A nanobody against staphylococcal transaldolase

The target was transaldolase from Staphylococcus, possibly a single domain of it: MRLNVTAVYTIEQVKEITEAVTEGVPTYVSVFAGRIADTGVDPLPLMKEAVKVTHSKDGVKLLWASCRELFNVIQADEIGADIITCPADVVKKVNTNLGRDINELSVDTVKGFAKDIQSSGLSIL

The starting nanobody, numbered sequentially like the target, was: DVQLVESGGGLVQPGGSLRLSCAASESISSSGTVAWYRQGPGEQRELVAVIFPRRIILYADSVKGRFTISRDNAKNMVYLLMSNLRPEDTAVYYCNRAPFGPWGQGTQVTVSS

A model of the two together, with the target as the first chain:
Amino acid sequence: MRLNVTAVYTIEQVKEITEAVTEGVPTYVSVFAGRIADTGVDPLPLMKEAVKVTHSKDGVKLLWASCRELFNVIQADEIGADIITCPADVVKKVNTNLGRDINELSVDTVKGFAKDIQSSGLSIL
Amino acid sequence: DVQLVESGGGLVQPGGSLRLSCAASESISSSGTVAWYRQGPGEQRELVAVIFPRRIILYADSVKGRFTISRDNAKNMVYLLMSNLRPEDTAVYYCNRAPFGPWGQGTQVTVSS
Repeated sequence: MRLNVTAVYTIEQVKEITEAVTEGVPTYVSVFAGRIADTGVDPLPLMKEAVKVTHSKDGVKLLWASCRELFNVIQADEIGADIITCPADVVKKVNTNLGRDINELSVDTVKGFAKDIQSSGLSIL
Repeated sequence: DVQLVESGGGLVQPGGSLRLSCAASESISSSGTVAWYRQGPGEQRELVAVIFPRRIILYADSVKGRFTISRDNAKNMVYLLMSNLRPEDTAVYYCNRAPFGPWGQGTQVTVSS
């Protein structure tokens, strides 16, 4: 049996849940990092500590929830989170944009604006 | 430039297994991301799985539970273990660090009776 304790927002909650879970019982502690970020608070310090706390008990793992952007996948990986839940639009960005050169992206953006201006038609034609 | 070379493809029966290998010409531990893609007959190339530098892994829905991506940093290798193969898994498989070229030759997987 695997437990998934969700809607976690605070390190105090992470500590309480981790303490309460029997060692060796497979458990994910799901922290709503994106919703924390939506309040203007940097979730990264909390998420780093959450990794440390959950990994102090055998079988307890950290899930990064409410992924908002591809960069959150990089952040979750770097801090040692075990799993991230990505919505379909983020997964699509992994498939289309992962590792894309920022300078190339800049040039393509300008080309897209130029094309949009031309297709609007009036001043060009 | 790190070159990636795919190998391990072949002909298997439905329900069979294969392990594909992605060999890197030099260490990939720093940026570390490697992905497997596949292209079936008449299809566009699609993402199969991605392994990030530490432990995060993403799978396409079509292969979740059947395929496992893994890494051996000491050997500069990334693997794709494909289990319970189906005819629709027939494709040329490529490994790459990004969804952009250049692409290698790939390795053909054919699932057929």

All structures and binding effects described here were computed, and none was measured.

The first step mutated the binder's I57→A, in CDR2, and the design ranked better. Neither side chain touched the target steadily, so the benefit was probably indirect. Binder Y37 gained a hydrogen bond to target N95, and binder V50 and I56 met target V94 and D82, respectively. Binder L47 left N95, while binder R55 lost target A81 and its salt bridge to D82. This design became the template, the best so far.

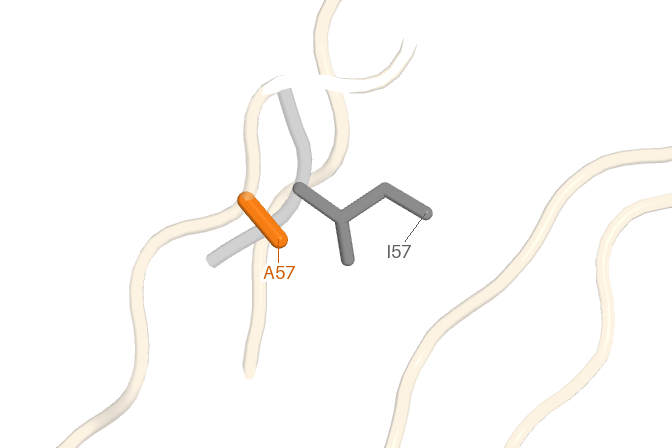
I57→A, with the old side chain gray and the new one orange; target residues, blue in these close-ups, were too distant to draw. Here and below, any dashes link polar atoms that lie close in one sampled model; a bond that most other predictions lack is treated as absent in the text.

Next came R54→I, also in CDR2, and predicted affinity was far lower. The arginine had lain against the target's helical D77 and E78, with a backbone hydrogen bond to D77. Isoleucine left no reliable pose. Perhaps a short, branched hydrocarbon suited this acidic patch poorly.

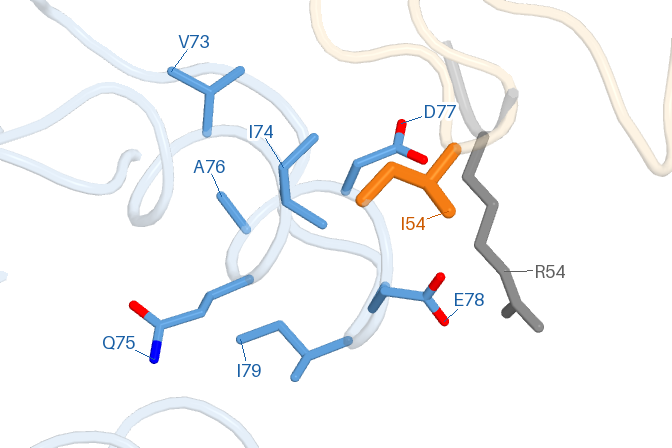
R54→I laid onto the template's pose, beside target V73 through I79.

The CDR2 mutation F52→L ranked far worse. The phenylalanine had covered target V73, I74, D77 and L98, a largely hydrophobic surface. With leucine the complex could not be placed confidently, suggesting that this template depended on the ring's reach.

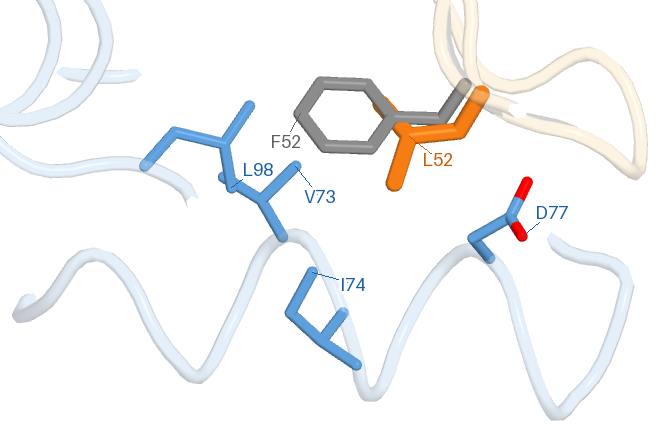
F52→L with target V73, I74, D77 and L98.

P53→V/I56→L/Y59→L, all in CDR2, was inferior by the score. Positions 53 and 59 only grazed the target before and after. L56 kept the isoleucine's contacts and added target V73 and A81. However, binder V50 lost target V94, binder F52 lost target L98, and binder R55 lost its backbone bond to D77. Those losses may have mattered, but no single mutation could be blamed.

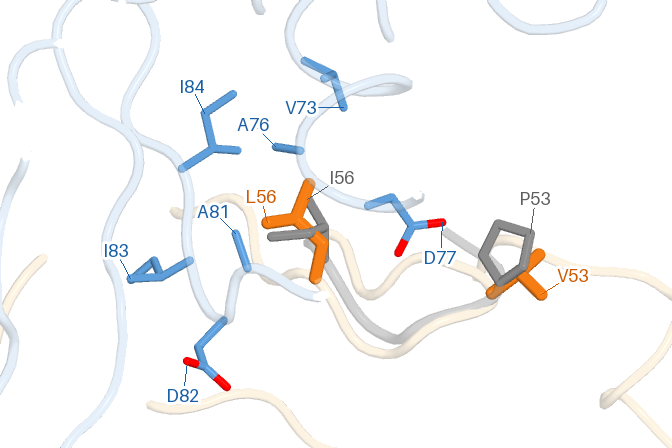
I56→L and P53→V near target V73, A76, D77 and A81 through I84.

With R54→S/I56→D/Y59→Q, predicted affinity was much lower, and no credible pose emerged. Binder I56 had nestled among target A76, D77, D82, I83 and I84. An aspartate there would have brought negative charge between two acids while removing hydrophobic surface, a plausible cause, although the other mutations could have contributed.

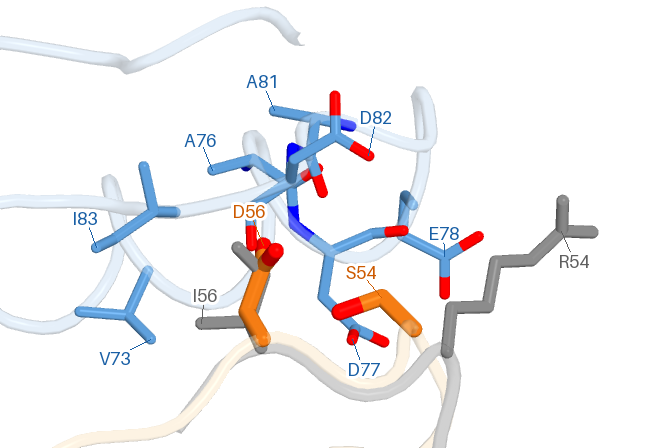
I56→D and R54→S overlaid on the template's pose, near target D77, E78, D82 and I83.

R54→K/I56→P/F100→G also ranked far worse, and its placement was uncertain. Binder F100, in CDR3, had only brushed target V94, and lysine preserved the charge at 54. Proline was the likeliest culprit, since it lacks the amide hydrogen that the backbone at 56 would donate to target D77.

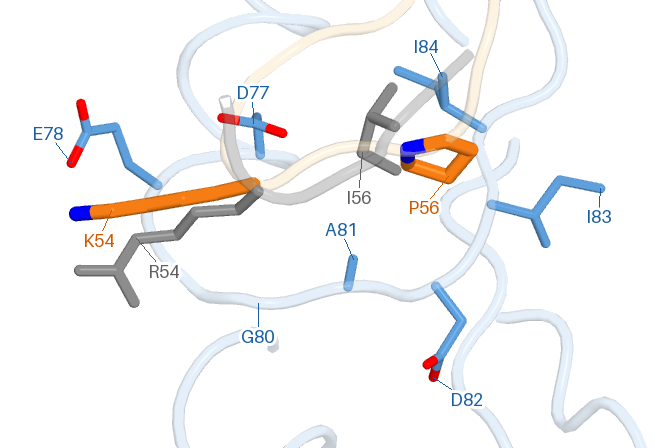
I56→P and R54→K set on the template's pose, near target D77, E78 and G80 through I84.

R54→S/I56→K/P99→S proved greatly inferior by the score, again without a dependable pose. Binder P99 had scarcely reached target G99, so CDR2 offered the readier explanation. Serine shortened the side chain facing target E78, and lysine put a charge where isoleucine had packed against target I83 and I84.

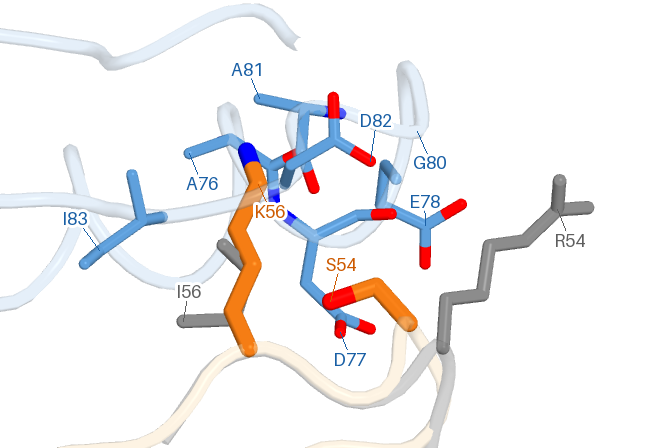
I56→K and R54→S superimposed on the template's pose, near target A76, D77, E78 and I83.

For R54→K/I56→L/P99→R, predicted affinity was higher. K54 kept the arginine's contacts, and L56 retained target A76, D77, I83 and I84, with both backbones still bonded to D77. In CDR3, R99 formed hydrogen bonds to target N95, including its backbone, which the proline side chain could not do. Binder L47 also bonded to and rested against N95, while binder Y37 and V50 lost their hold on N95 and V94. The new bonds may have helped, though no mutation was isolated. All three passed into the template.

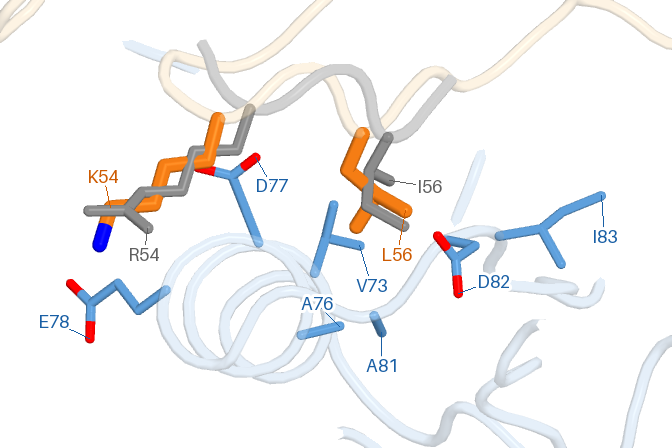
I56→L and R54→K with target V73, A76, D77, E78, D82 and I83.

F52→V/L58→F/Y59→F ranked much worse. Valine kept target I74 and D77 but lost V73 and L98. F58 exchanged target I84 for V94, and position 59 lost its faint touch on V91. Binder L56 came away from target I83 and I84, and binder L47 lost its bond to N95. Binder T33 reached target L98 and binder R55 bonded to the backbone of G80 and A81, but this apparently could not offset leaving the target's strand.

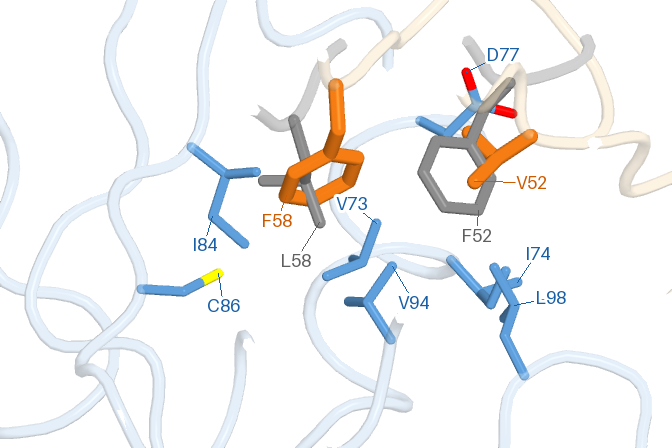
F52→V and L58→F among target V73, I74, D77, I84, C86, V94 and L98.

F52→L was then tried on the updated template, and predicted affinity was again far lower. This time a pose was available, in which leucine held target V73 and D77 but fell short of I74 and L98. Binder L56 gained target D82, and binder L47 lost its bond to N95. The smaller side chain seemed to leave hydrophobic surface uncovered.

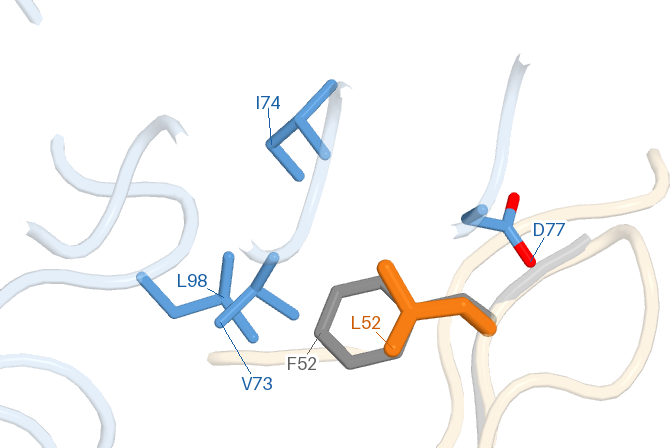
F52→L beside target V73, I74, D77 and L98.

R55→K, in CDR2, ranked about the same, so the template stayed. Both residues bonded to target D77 through the backbone, which probably explained why the exchange mattered little.

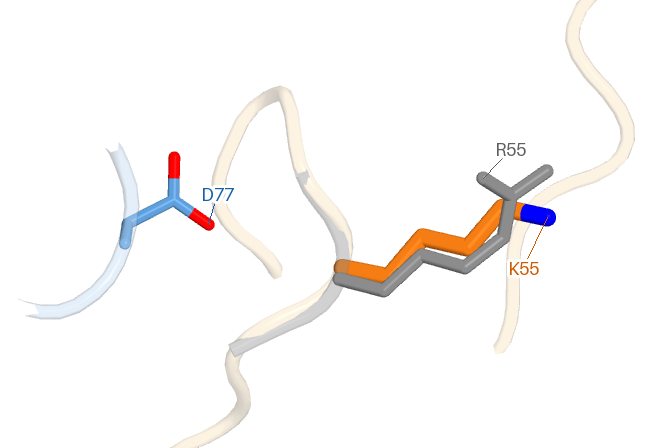
R55→K next to target D77.

F52→Y/L58→G/F100→Y was far inferior by the score and gave no trustworthy pose. Glycine removed the side chain that had packed against target V73, I84 and C86. The tyrosines added hydroxyls, one by the hydrophobic patch and one where binder F100 had met target G99 and R100. Any of these could have hurt.

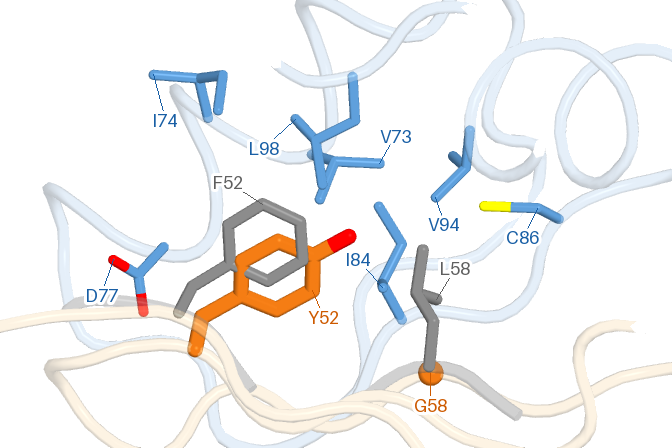
F52→Y and L58→G with target V73, I74, D77, I84, C86, V94 and L98.

Predicted affinity fell far lower with F52→L/R55→Q/L56→F, and the binder found no convincing position. Leucine at 52 had already been costly alone. A ring at 56 might also have crowded target A76 and I84, but this step could not establish that.

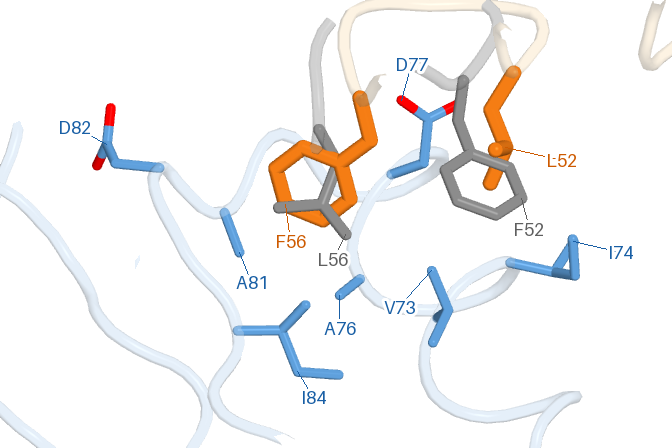
L56→F and F52→L near target V73, I74, A76, D77 and I84.

K54→Y/R55→Q/L58→M ranked worse. Y54 and Q55 preserved the backbone bonds to target D77, and tyrosine still lay against E78, so a pose did not require positive charge here. Q55 added target G80 and a bond to the backbone of A81, and binder A98 met target G99. Methionine kept target C86 but traded V73 and I84 for V94, and binder L47 lost its bond to N95. The altered packing or the loss of charge near the target's acids could have explained the decline.

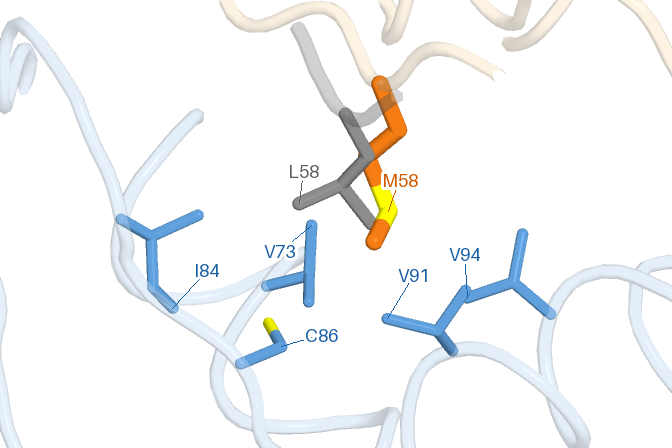
L58→M among target V73, I84, C86, V91 and V94.

S31→G/L56→P/F100→G came out far inferior by the score, with no settled pose. Binder S31, in CDR1, had made no lasting contact. Proline again threatened the backbone bond to target D77, while glycine gave up the ring that had lain on target G99 and R100.

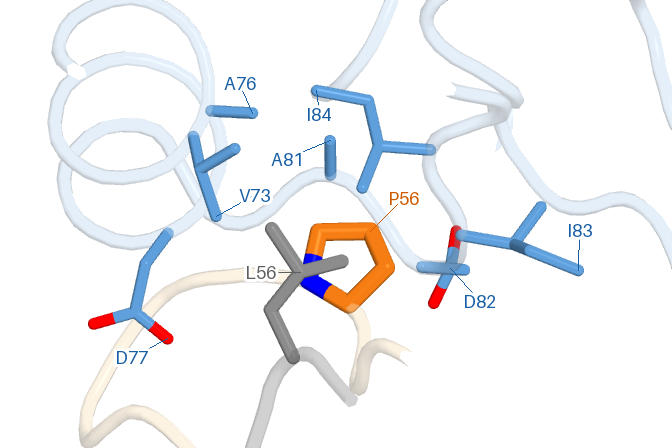
L56→P laid over the template's pose, near target A76, D77, I83 and I84.

F52→L/L58→H/Y59→S ranked far worse and could not be positioned reliably. Besides shrinking residue 52, it put polar histidine where leucine had met target V73, I84 and C86, probably weakening both hydrophobic contact areas. Binder Y59 had only skimmed target V91.

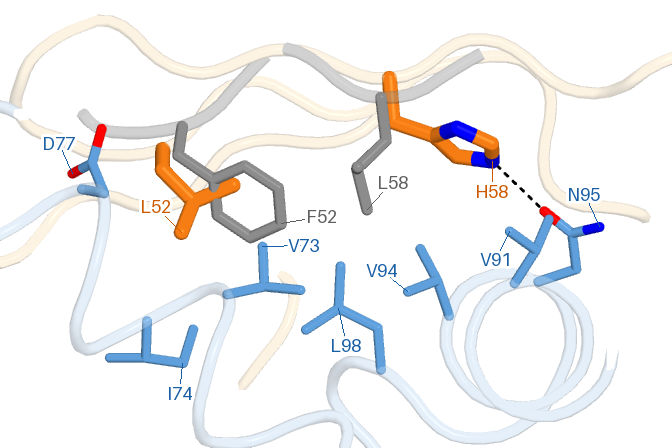
F52→L and L58→H with target V73, I74, D77, V91, V94, N95 and L98.

For P53→S/L56→P/Y59→M, predicted affinity was much lower, and the pose was again unresolved. Binder P53 and Y59 had made little contact. Proline at 56 had now accompanied a large drop with three different sets of partners, strengthening the inference that its bond to target D77 mattered.

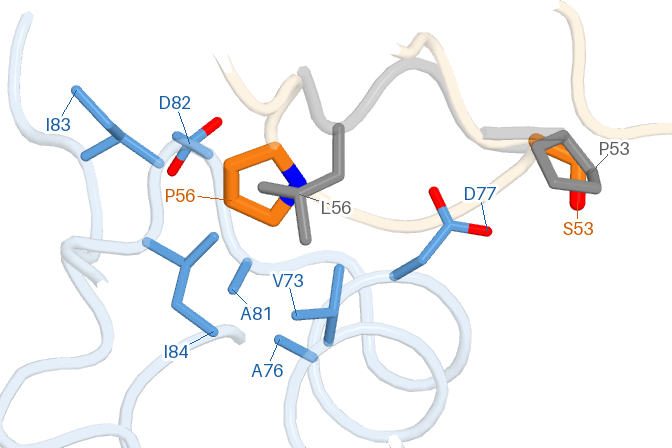
L56→P and P53→S placed on the template's pose, near target D77 and A81 through I84.

F52→L/R55→K/A98→I was superior by the score. L52 again touched only target V73 and D77, and K55 kept its backbone bond. In CDR3, however, binder I98 packed against target L98, which alanine had merely grazed. Binder T33 joined it there, and binder Y37 regained target N95, although binder L47 lost its bond to N95, binder L58 left target C86, and binder F100 left target G99. Since F52→L alone had been harmful and R55→K neutral, isoleucine probably compensated by covering the target leucine that the ring had vacated. A98→I was never tested alone. All three mutations were kept.

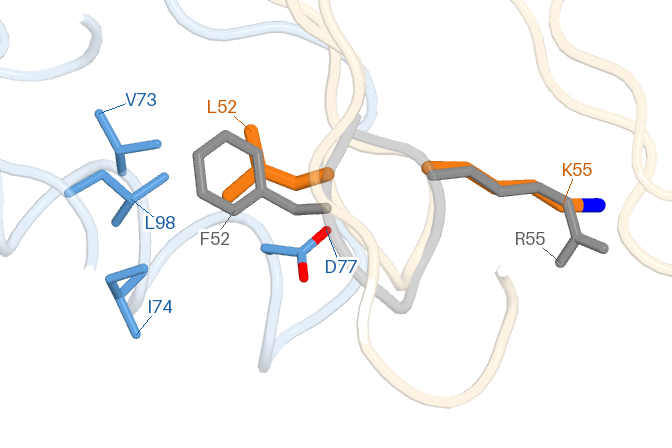
F52→L and R55→K with target V73, I74, D77 and L98.

That design was the best overall and ranked far better than the start, with a confidently predicted interface. It carried F52→L/R54→K/R55→K/I56→L/I57→A/A98→I/P99→R, giving this sequence: DVQLVESGGGLVQPGGSLRLSCAASESISSSGTVAWYRQGPGEQRELVAVILPKKLALYADSVKGRFTISRDNAKNMVYLLMSNLRPEDTAVYYCNRIRFGPWGQGTQVTVSS

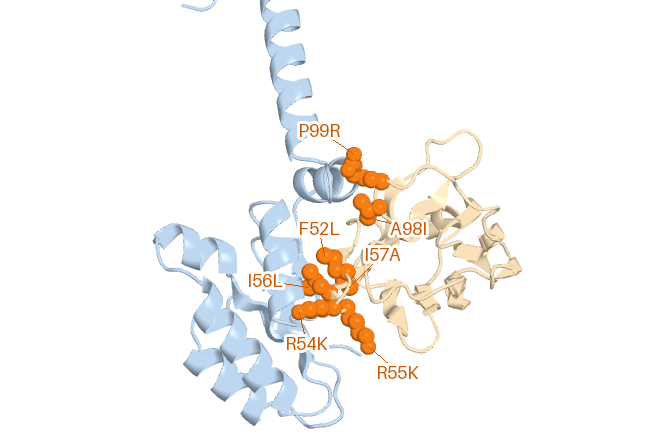
The final complex, with the target pale blue, the binder pale orange and side chains that differ from the start as orange spheres.

The predictions favored a binder anchored through its CDR2 backbone, with positions 54 to 56 bonded to target D77 and, in the final model, A57 paired with the backbone of target D82 and I84. They favored a long, basic side chain at 54, where lysine ended in a salt bridge with target E78, and accepted arginine or lysine at 55. Aliphatic residues suited 56 and 58, against target V73, I83, I84 and V94.

They also favored hydrophobic cover for target V73 and L98, from either binder F52 or the pairing of L52 with I98. Polar partners suited target N95 and T96, supplied by framework Y37 and CDR3 R99, although R99 sat close to the like-charged target R100. The changes to avoid, several seen only in combination, were proline or charge at 56, isoleucine or serine at 54, glycine or histidine at 58, and a smaller residue at 52 without added bulk at 98.